Interviewer: What surface does the binder cover?

Designer: It covers a patch of helices, strand and loop on a DUF5611 domain-containing protein from Methanomicrobiales, where hydrophobic side chains lie among polar and charged ones.

Interviewer: The target sequence is MQEYPIKRGLTKDLETRAVSELKNCFGVAPEKTGKGYRIAFGALKRLDVIIGAGGKTVTIDTESDLSATDVVIIDTNKRFRKFLDAVTGFSTKERVKRAKSAAEG

The starting nanobody, numbered sequentially rather than by an antibody scheme, is QVQLVESGGGLVQAGGSLRLSCAASGSIFYDQTVGWYRQAPGKQRELVAAIFVFGSINYADSVKGRFTISRDNAKNTVYLQMNSLKPGDTAVYYCNLRDYDSTTAADYWGQGTQVTVSS

The two are predicted to dock like this:
């Protein structure tokens, strides 16, 4: 389970954006769960997207398909990164940089 | 090009603990599966623990409850905390990074660190 911050200015429409980007990036309609949204796709048996209070964070919880081939994992990972970039407003490189800065103080 | 350096192996009494470290250079940890494999003499290399590219964690049944994998993304380092060690845990432990950032997956391996558990 991993929590991602949302870029300032993108917090108000997080839930709507998360649903639309799950459809856009993975091509599947999400199932609404108690606190969020769920899909299955490719190398992900389960991807749960939980909307944080005030739209300030999104929490990702996954179950991986351990039998998935590298081709399937590569495709799923490209879609997953595209989804996180679109929803958070930060690129993968920006998220790494921000995580390192926060850990170091 | 990624380089992996393991440390923390050694000789330990049964019931003891060790913490293995794997420092990665030249890579960002977020698009990779990282983990620990082990190989005892005359046996096949087996998965011990992994953090998958999507964040889920898997353990071999033989180590569940005793070993804990973790990572520190700020330090580009993966850890294996090994508690309640048994003679059957004696092996060379290898760090692995499988990179999914291209059209084909790329594997990187460390040179390994020996763990010897005496009875």
């Amino acid at each position: 389970m991993q929590e991602y911050p949302i870029k300032r200015g993108l917090t108000k429409d997080l839930e709507t954006r998360a649903v639309s980007e799950l459809k856009n990036c993975f091509g599947v309609a999400p199932e609404k769960t108690g606190k969020g949204y769920r899909i299955a796709f490719g190398a992900l048996k389960r991807l749960d997207v939980i909307i944080g209070a005030g739209g300030k964070t999104v929490t990702i919880d996954t179950e991986s398909d351990l039998s998935a081939t590298d081709v399937v994992i590569i495709d799923t990972n490209k879609r997953f990164r595209k989804f996180l970039d679109a929803v958070t407003g930060f690129s993968t490189k920006e998220r790494v940089k921000r995580a390192k800065s926060a850990a170091e103080g | 090009q990624v380089q992996l350096v393991e440390s923390g192996g050694g000789l330990v009494q049964a019931g003891g603990s060790l913490r293995l470290s794997c420092a990665a250079s030249g890579s960002i940890f977020y698009d990779q599966t990282v983990g620990w494999y082990r190989q005892a003499p005359g046996k096949q290399r087996e998965l011990v623990a992994a953090i998958f590219v999507f964040g889920s964690i898997n353990y071999a049944d033989s180590v569940k409850g005793r070993f804990t994998i973790s990572r520190d993304n700020a330090k580009n380092t993966v850890y294996l905390q090994m508690n309640s060690l048994k003679p059957g845990d004696t092996a060379v432990y290898y760090c692995n990074l499988r990179d999914y950032d291209s059209t084909t997956a790329a594997d990187y391996w460390g040179q390994g660190t020996q763990v010897t558990v005496s009875s």

How do we judge changes to it?

Designer: Each variant is compared with the template, the best design so far. All structures and binding changes come from a model's predictions of the interface, not from measurements.

Interviewer: What happens with p.Ser56Leu in CDR2 and p.Tyr100Phe in CDR3?

Designer: Predicted affinity decreases sharply. In the template, Ser56 hydrogen-bonds to the target's Ser64, while Tyr100 rests against its Asp70, Ile73 and Ile74. Both changes remove a hydroxyl, but the variant has no reliable placement, and either could be responsible.

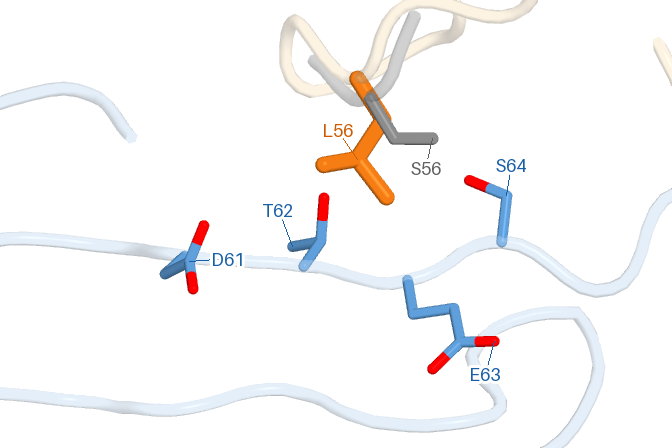
The p.Ser56Leu change overlaid on the template's pose near Thr62 and Ser64, with the old side chain gray, the new one orange and target residues blue. Throughout, dashed lines are the polar contacts of just the one model drawn; the discussion ignores those that don't recur across predictions.

Interviewer: And p.Arg98Trp, in CDR3?

Designer: This is expected to be a much weaker binder, with an uncertain position on the target. Arg98 forms a salt bridge with the target's Asp70, which a bulky, uncharged ring cannot replace.

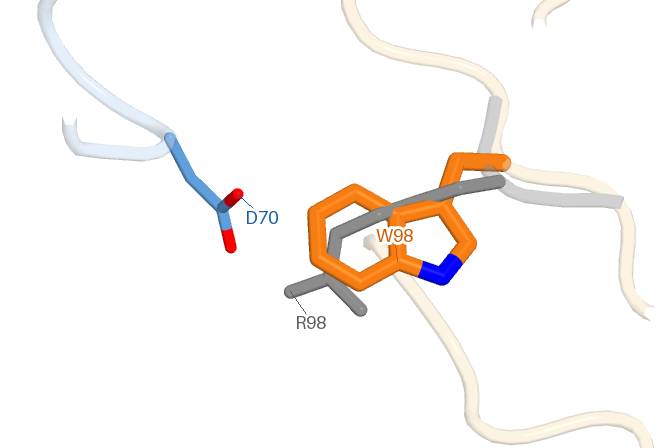
The p.Arg98Trp change overlaid on the template's pose near Asp70.

Interviewer: What about p.Ile28Leu, p.Ser56Asn, p.Tyr100Trp and p.Thr103Phe together?

Designer: They are predicted to diminish binding greatly. Asn56 adds contacts with the target's Thr62 and Glu63, but CDR1's Leu28 loosens its hold on Val96 and Trp100 loses Ile74. Phe103, like the threonine, only grazes Ile74. The losses may outweigh the gains, though no change is isolated.

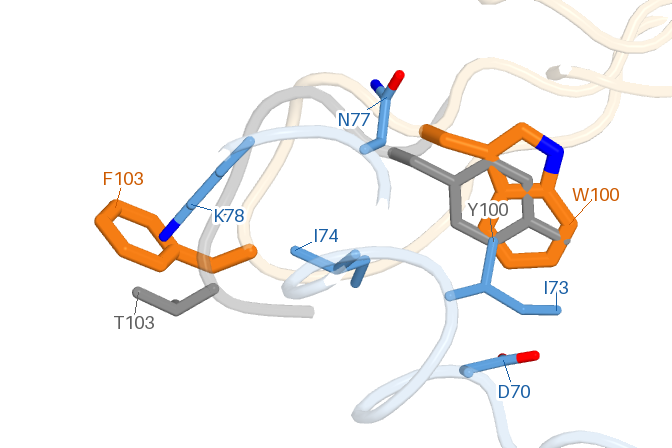
The p.Tyr100Trp and p.Thr103Phe changes beside the target's Asp70, Ile73 and Ile74.

Interviewer: How does p.Gly55Thr fare in CDR2?

Designer: Predicted affinity decreases. Gly55 only brushes the target's Thr62, whereas threonine reaches Gln2, and the binder's Phe54 picks up Ile73. Those added contacts don't explain the decline; perhaps the loop needs glycine's backbone freedom.

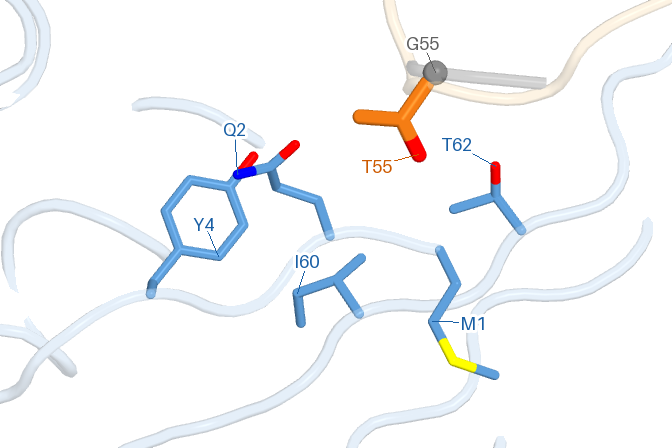
The p.Gly55Thr change near the target's Gln2, Tyr4 and Thr62.

Interviewer: And p.Ser102Gly, in CDR3?

Designer: It is predicted to boost binding and becomes the template. Ser102 skims the target's Ile74 and Lys78, and glycine skims just Ile74. Elsewhere, the binder's Val53 and Ser56 gain backbone hydrogen bonds to Ser64, while Asp31, Phe52 and Phe54 each shed a contact. A more flexible CDR3 may let the binder settle differently.

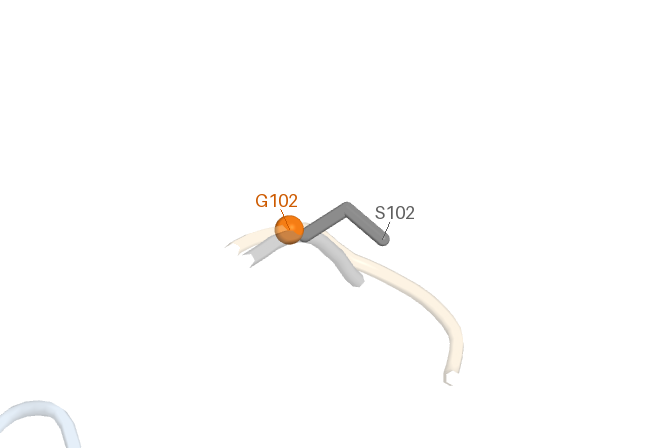
The p.Ser102Gly change, with no target residue close enough to draw.

Interviewer: What does p.Tyr100Pro do?

Designer: A far weaker binder is expected, and the model cannot place it with confidence. Proline restricts the backbone and probably cannot cover the target's Asp70, Ile73 and Ile74 as tyrosine's ring does.

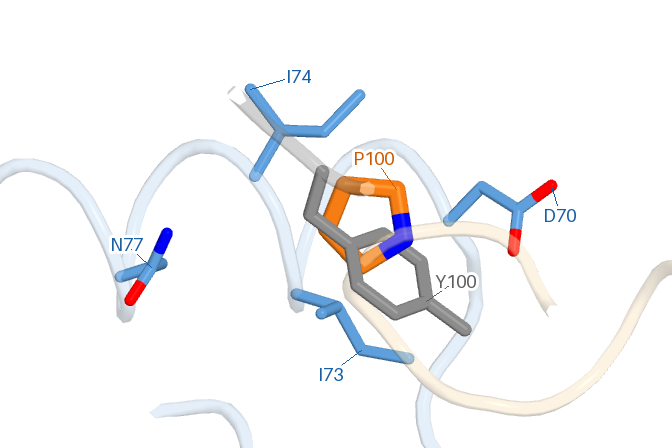
The p.Tyr100Pro change overlaid on the template's pose near Asp70, Ile73 and Ile74.

Interviewer: What about p.Asp31Gly, in CDR1?

Designer: Predicted affinity is essentially unchanged, so the template stays. Glycine gives up a salt bridge with the target's Arg81 and most contact with Asn77, and the new backbone bonds to Ser64 vanish. The binder's Tyr30 gains Thr92 and Arg95, and Phe54 regains Thr62, which may compensate.

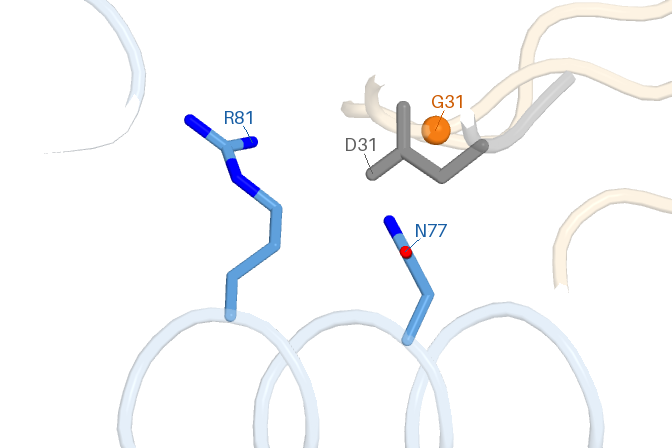
The p.Asp31Gly change beside the target's Asn77 and Arg81.

Interviewer: And p.Ser56Asp?

Designer: Predicted affinity increases, and we carry this change forward. Serine engages only the target's Ser64, while aspartate hydrogen-bonds to both Thr62 and Ser64 and lies against Glu63. Its carboxylate seems well suited to those two hydroxyls. The binder's Phe52 and Phe54 also recover contacts, although Val53 loses its bond to Ser64.

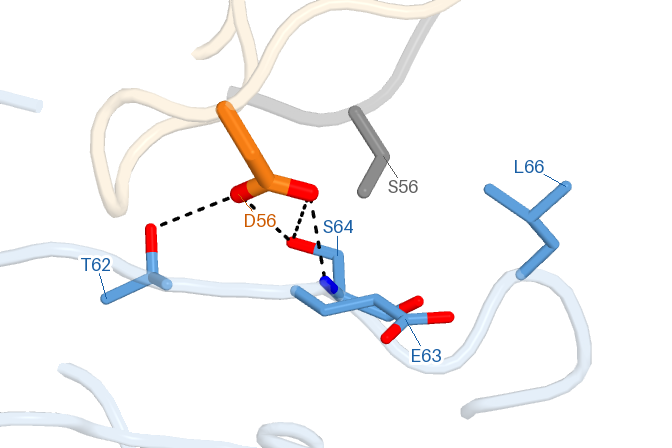
The p.Ser56Asp change beside the target's Thr62, Glu63 and Ser64.

Interviewer: How about p.Phe54Tyr, in CDR2?

Designer: That is predicted to diminish binding severely. Phe54 nestles among the target's Ala43, Leu44, Thr62, Thr76, Asn77 and Phe80. Tyrosine loses Ala43, Thr76 and a backbone hydrogen bond to Thr62, suggesting that this largely hydrophobic pocket cannot accommodate the extra hydroxyl.

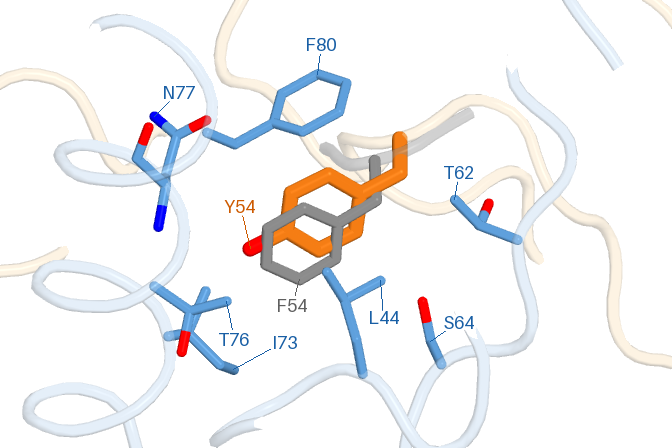
The p.Phe54Tyr change among the target's Leu44, Thr62, Thr76 and Phe80.

Interviewer: And p.Phe54Leu?

Designer: Predicted affinity holds about level, and the template keeps phenylalanine. Leucine lies less closely against the target's Thr62 but retains the backbone bond and the other pocket contacts. A nonpolar side chain that fits apparently matters more than aromaticity.

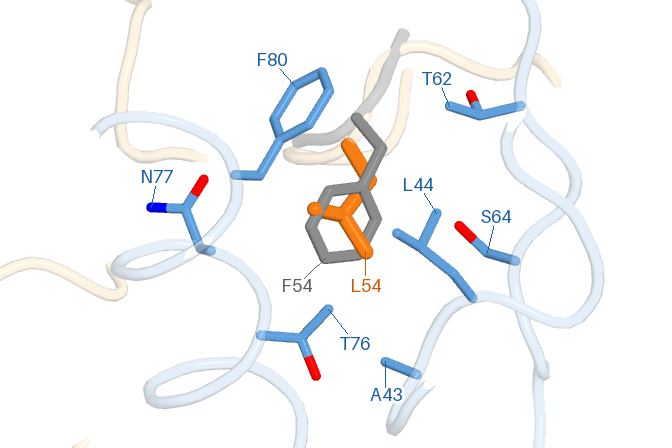
The p.Phe54Leu change among the target's Ala43, Leu44, Thr76 and Phe80.

Interviewer: What comes of combining p.Tyr30Ser, p.Asp56His, p.Asn58Leu and p.Thr104Met?

Designer: Predicted affinity decreases steeply. Ser30 hardly reaches the target's Thr92 and Val96, which tyrosine covers, and His56 loses aspartate's hydrogen bonds. Positions 58 and 104 remain in slight contact with Leu66 and Ile74, respectively. The first two changes look likelier causes, but this variant cannot separate them.

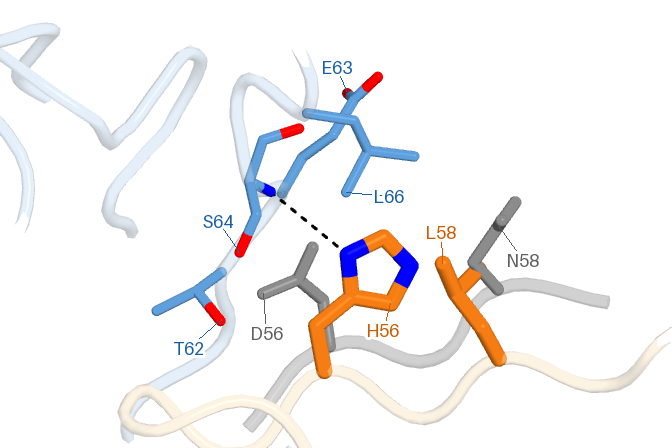
The p.Asp56His and p.Asn58Leu changes near the target's Thr62, Ser64 and Leu66.

Interviewer: What about p.Asp56His alone?

Designer: It too is expected to be a much weaker binder. Histidine keeps bonds involving the backbone but loses those to the hydroxyls of the target's Thr62 and Ser64. Its ring probably fits them poorly, and this change could suffice to explain the previous result.

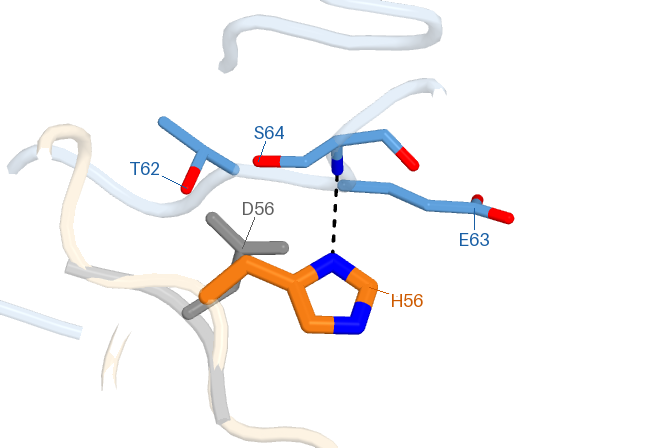
The p.Asp56His change beside the target's Thr62, Glu63 and Ser64.

Interviewer: And p.Arg98Met?

Designer: Predicted affinity decreases drastically, and no dependable pose emerges. Methionine is long and flexible like arginine, yet cannot form the salt bridge with the target's Asp70. Taken with tryptophan, that points to the lost charge rather than bulk alone.

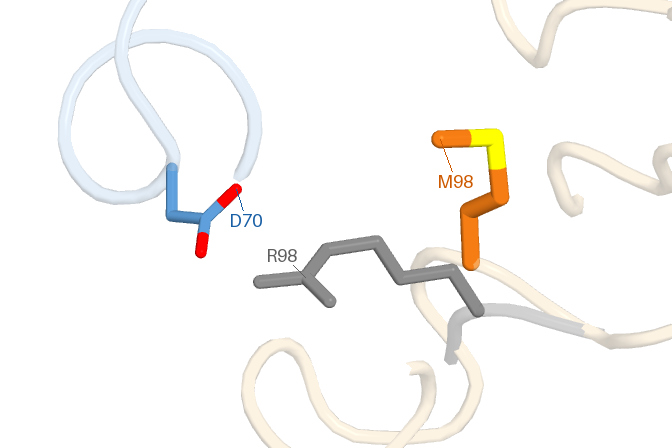
The p.Arg98Met change overlaid on the template's pose near Asp70.

Interviewer: How do p.Ile28Asp and CDR3's p.Asp101Ser fare together?

Designer: The pair is predicted to boost binding, and both enter the template. Position 28 only grazes the target's Val96 before and after. Asp101, bridged to Arg81 in the starting design, has no lasting contact by now, and neither does serine. The contacts don't explain this gain.

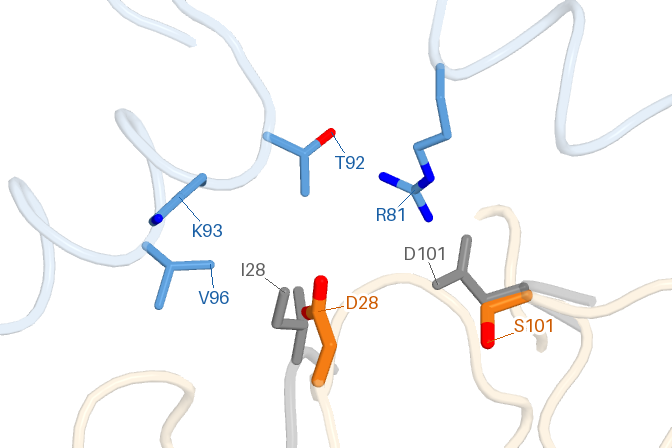
The p.Ile28Asp and p.Asp101Ser changes near the target's Arg81 and Val96.

Interviewer: What does p.Phe52Asn do in CDR2?

Designer: We expect a weaker binder. Phenylalanine leans on the target's Ser64 and Leu66, whereas asparagine hydrogen-bonds to Ser64 and leaves Leu66. The bond seemingly does not make up for the lost nonpolar surface.

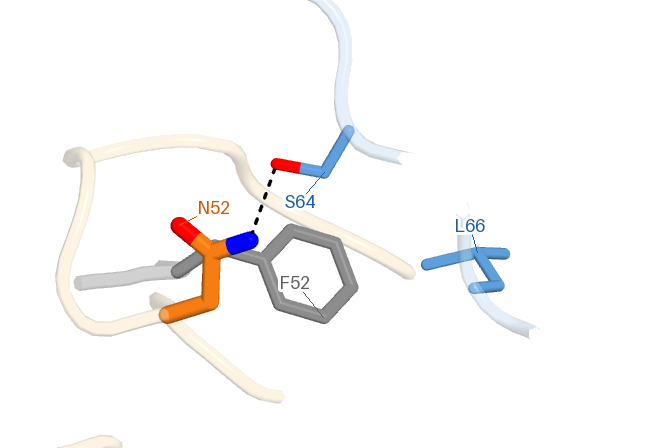
The p.Phe52Asn change beside the target's Ser64 and Leu66.

Interviewer: And p.Phe29Val, p.Asp31Gly, p.Phe52Leu and p.Thr103Glu as a set?

Designer: This is expected to be a stronger binder, and all four join the template. Position 29 makes no stable contact either way, and 103 still skims the target's Ile74. Gly31 gives up Asn77 and Arg81, and Leu52 only brushes Ser64 and Leu66. However, the binder's Asp28 gains a salt bridge with Lys100, and Tyr30 gains Arg95 and Ala99. CDR1 may sit better against that helix, though no single change can take the credit.

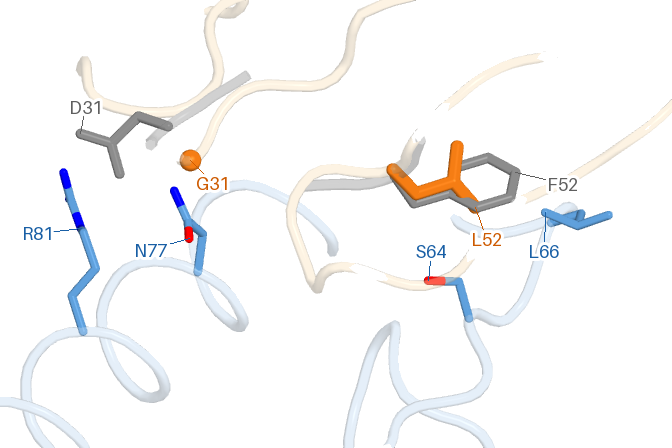
The p.Phe52Leu and p.Asp31Gly changes near the target's Ser64, Leu66, Asn77 and Arg81.

Interviewer: What about p.Gln32Lys and p.Thr33Asn in CDR1, with p.Glu103Pro and p.Thr104Val in CDR3?

Designer: Predicted affinity hardly moves, so none is kept. Before and after, positions 32 and 33 have no consistent target contact, while 103 and 104 just graze Ile74. Such peripheral positions appear tolerant.

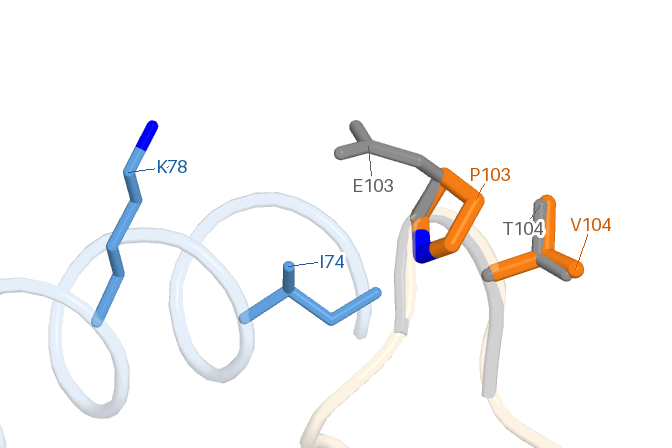
The p.Glu103Pro and p.Thr104Val changes near the target's Ile74 and Lys78.

Interviewer: And p.Ser101Thr?

Designer: Binding is predicted to stay much the same, and serine remains. Ser101 now has a backbone hydrogen bond to the target's Arg81, which threonine trades for close contact, perhaps an even exchange. The binder's Asp56 also loses its backbone bond to Thr62.

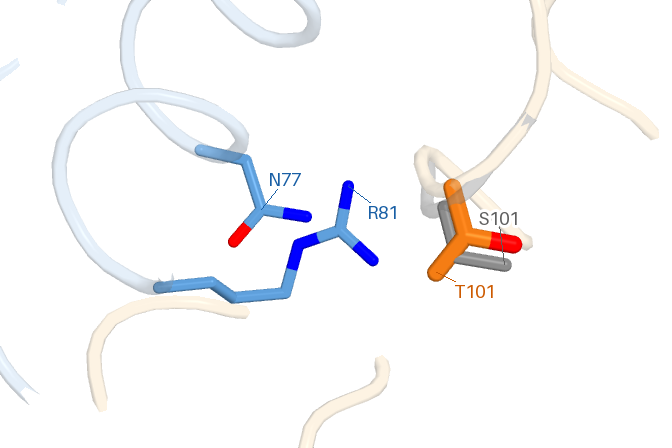
The p.Ser101Thr change beside the target's Asn77 and Arg81.

Interviewer: What happens with p.Asp56Ser?

Designer: Restoring serine is predicted to diminish binding, so aspartate stays. The network across the target's Thr62, Glu63 and Ser64 shrinks to a hydrogen bond with Ser64, which supports aspartate's value in this altered template too.

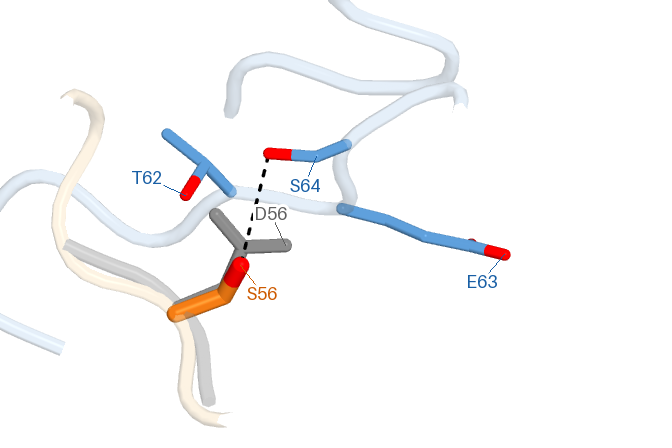
The p.Asp56Ser change beside the target's Thr62, Glu63 and Ser64.

Interviewer: Which design is best overall?

Designer: The one carrying p.Ile28Asp, p.Phe29Val, p.Asp31Gly, p.Phe52Leu, p.Ser56Asp, p.Asp101Ser, p.Ser102Gly and p.Thr103Glu. It has a confidently modelled interface and is expected to be a far stronger binder than the starting nanobody.

Its sequence is QVQLVESGGGLVQAGGSLRLSCAASGSDVYGQTVGWYRQAPGKQRELVAAILVFGDINYADSVKGRFTISRDNAKNTVYLQMNSLKPGDTAVYYCNLRDYSGETAADYWGQGTQVTVSS

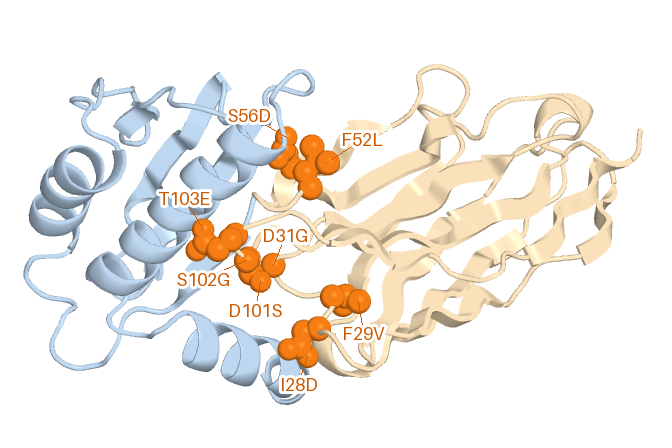
The whole final complex, with the target pale blue, the binder pale orange and the side chains that differ from the start as orange spheres.

Interviewer: So what does this target want from a binder?

Designer: The predictions favor phenylalanine or leucine at binder position 54, in the pocket around the target's Leu44 and Phe80, and aspartate at 56 to bond with Thr62 and Ser64. In CDR3 they favor arginine at 98 opposite Asp70, tyrosine at 100 over Ile73 and Ile74, and glycine at 102. In CDR1, Tyr30 covers the target's Arg95, Val96 and Ala99 while Asp28 pairs with Lys100, though neither is tested alone.

They argue against tyrosine at 54, histidine at 56, proline at 100, threonine in place of Gly55 and asparagine at the otherwise nonpolar position 52. As for salt bridges, the one from Asp31 to the target's Arg81 appears dispensable, but removing the charge at 98 is a change to avoid.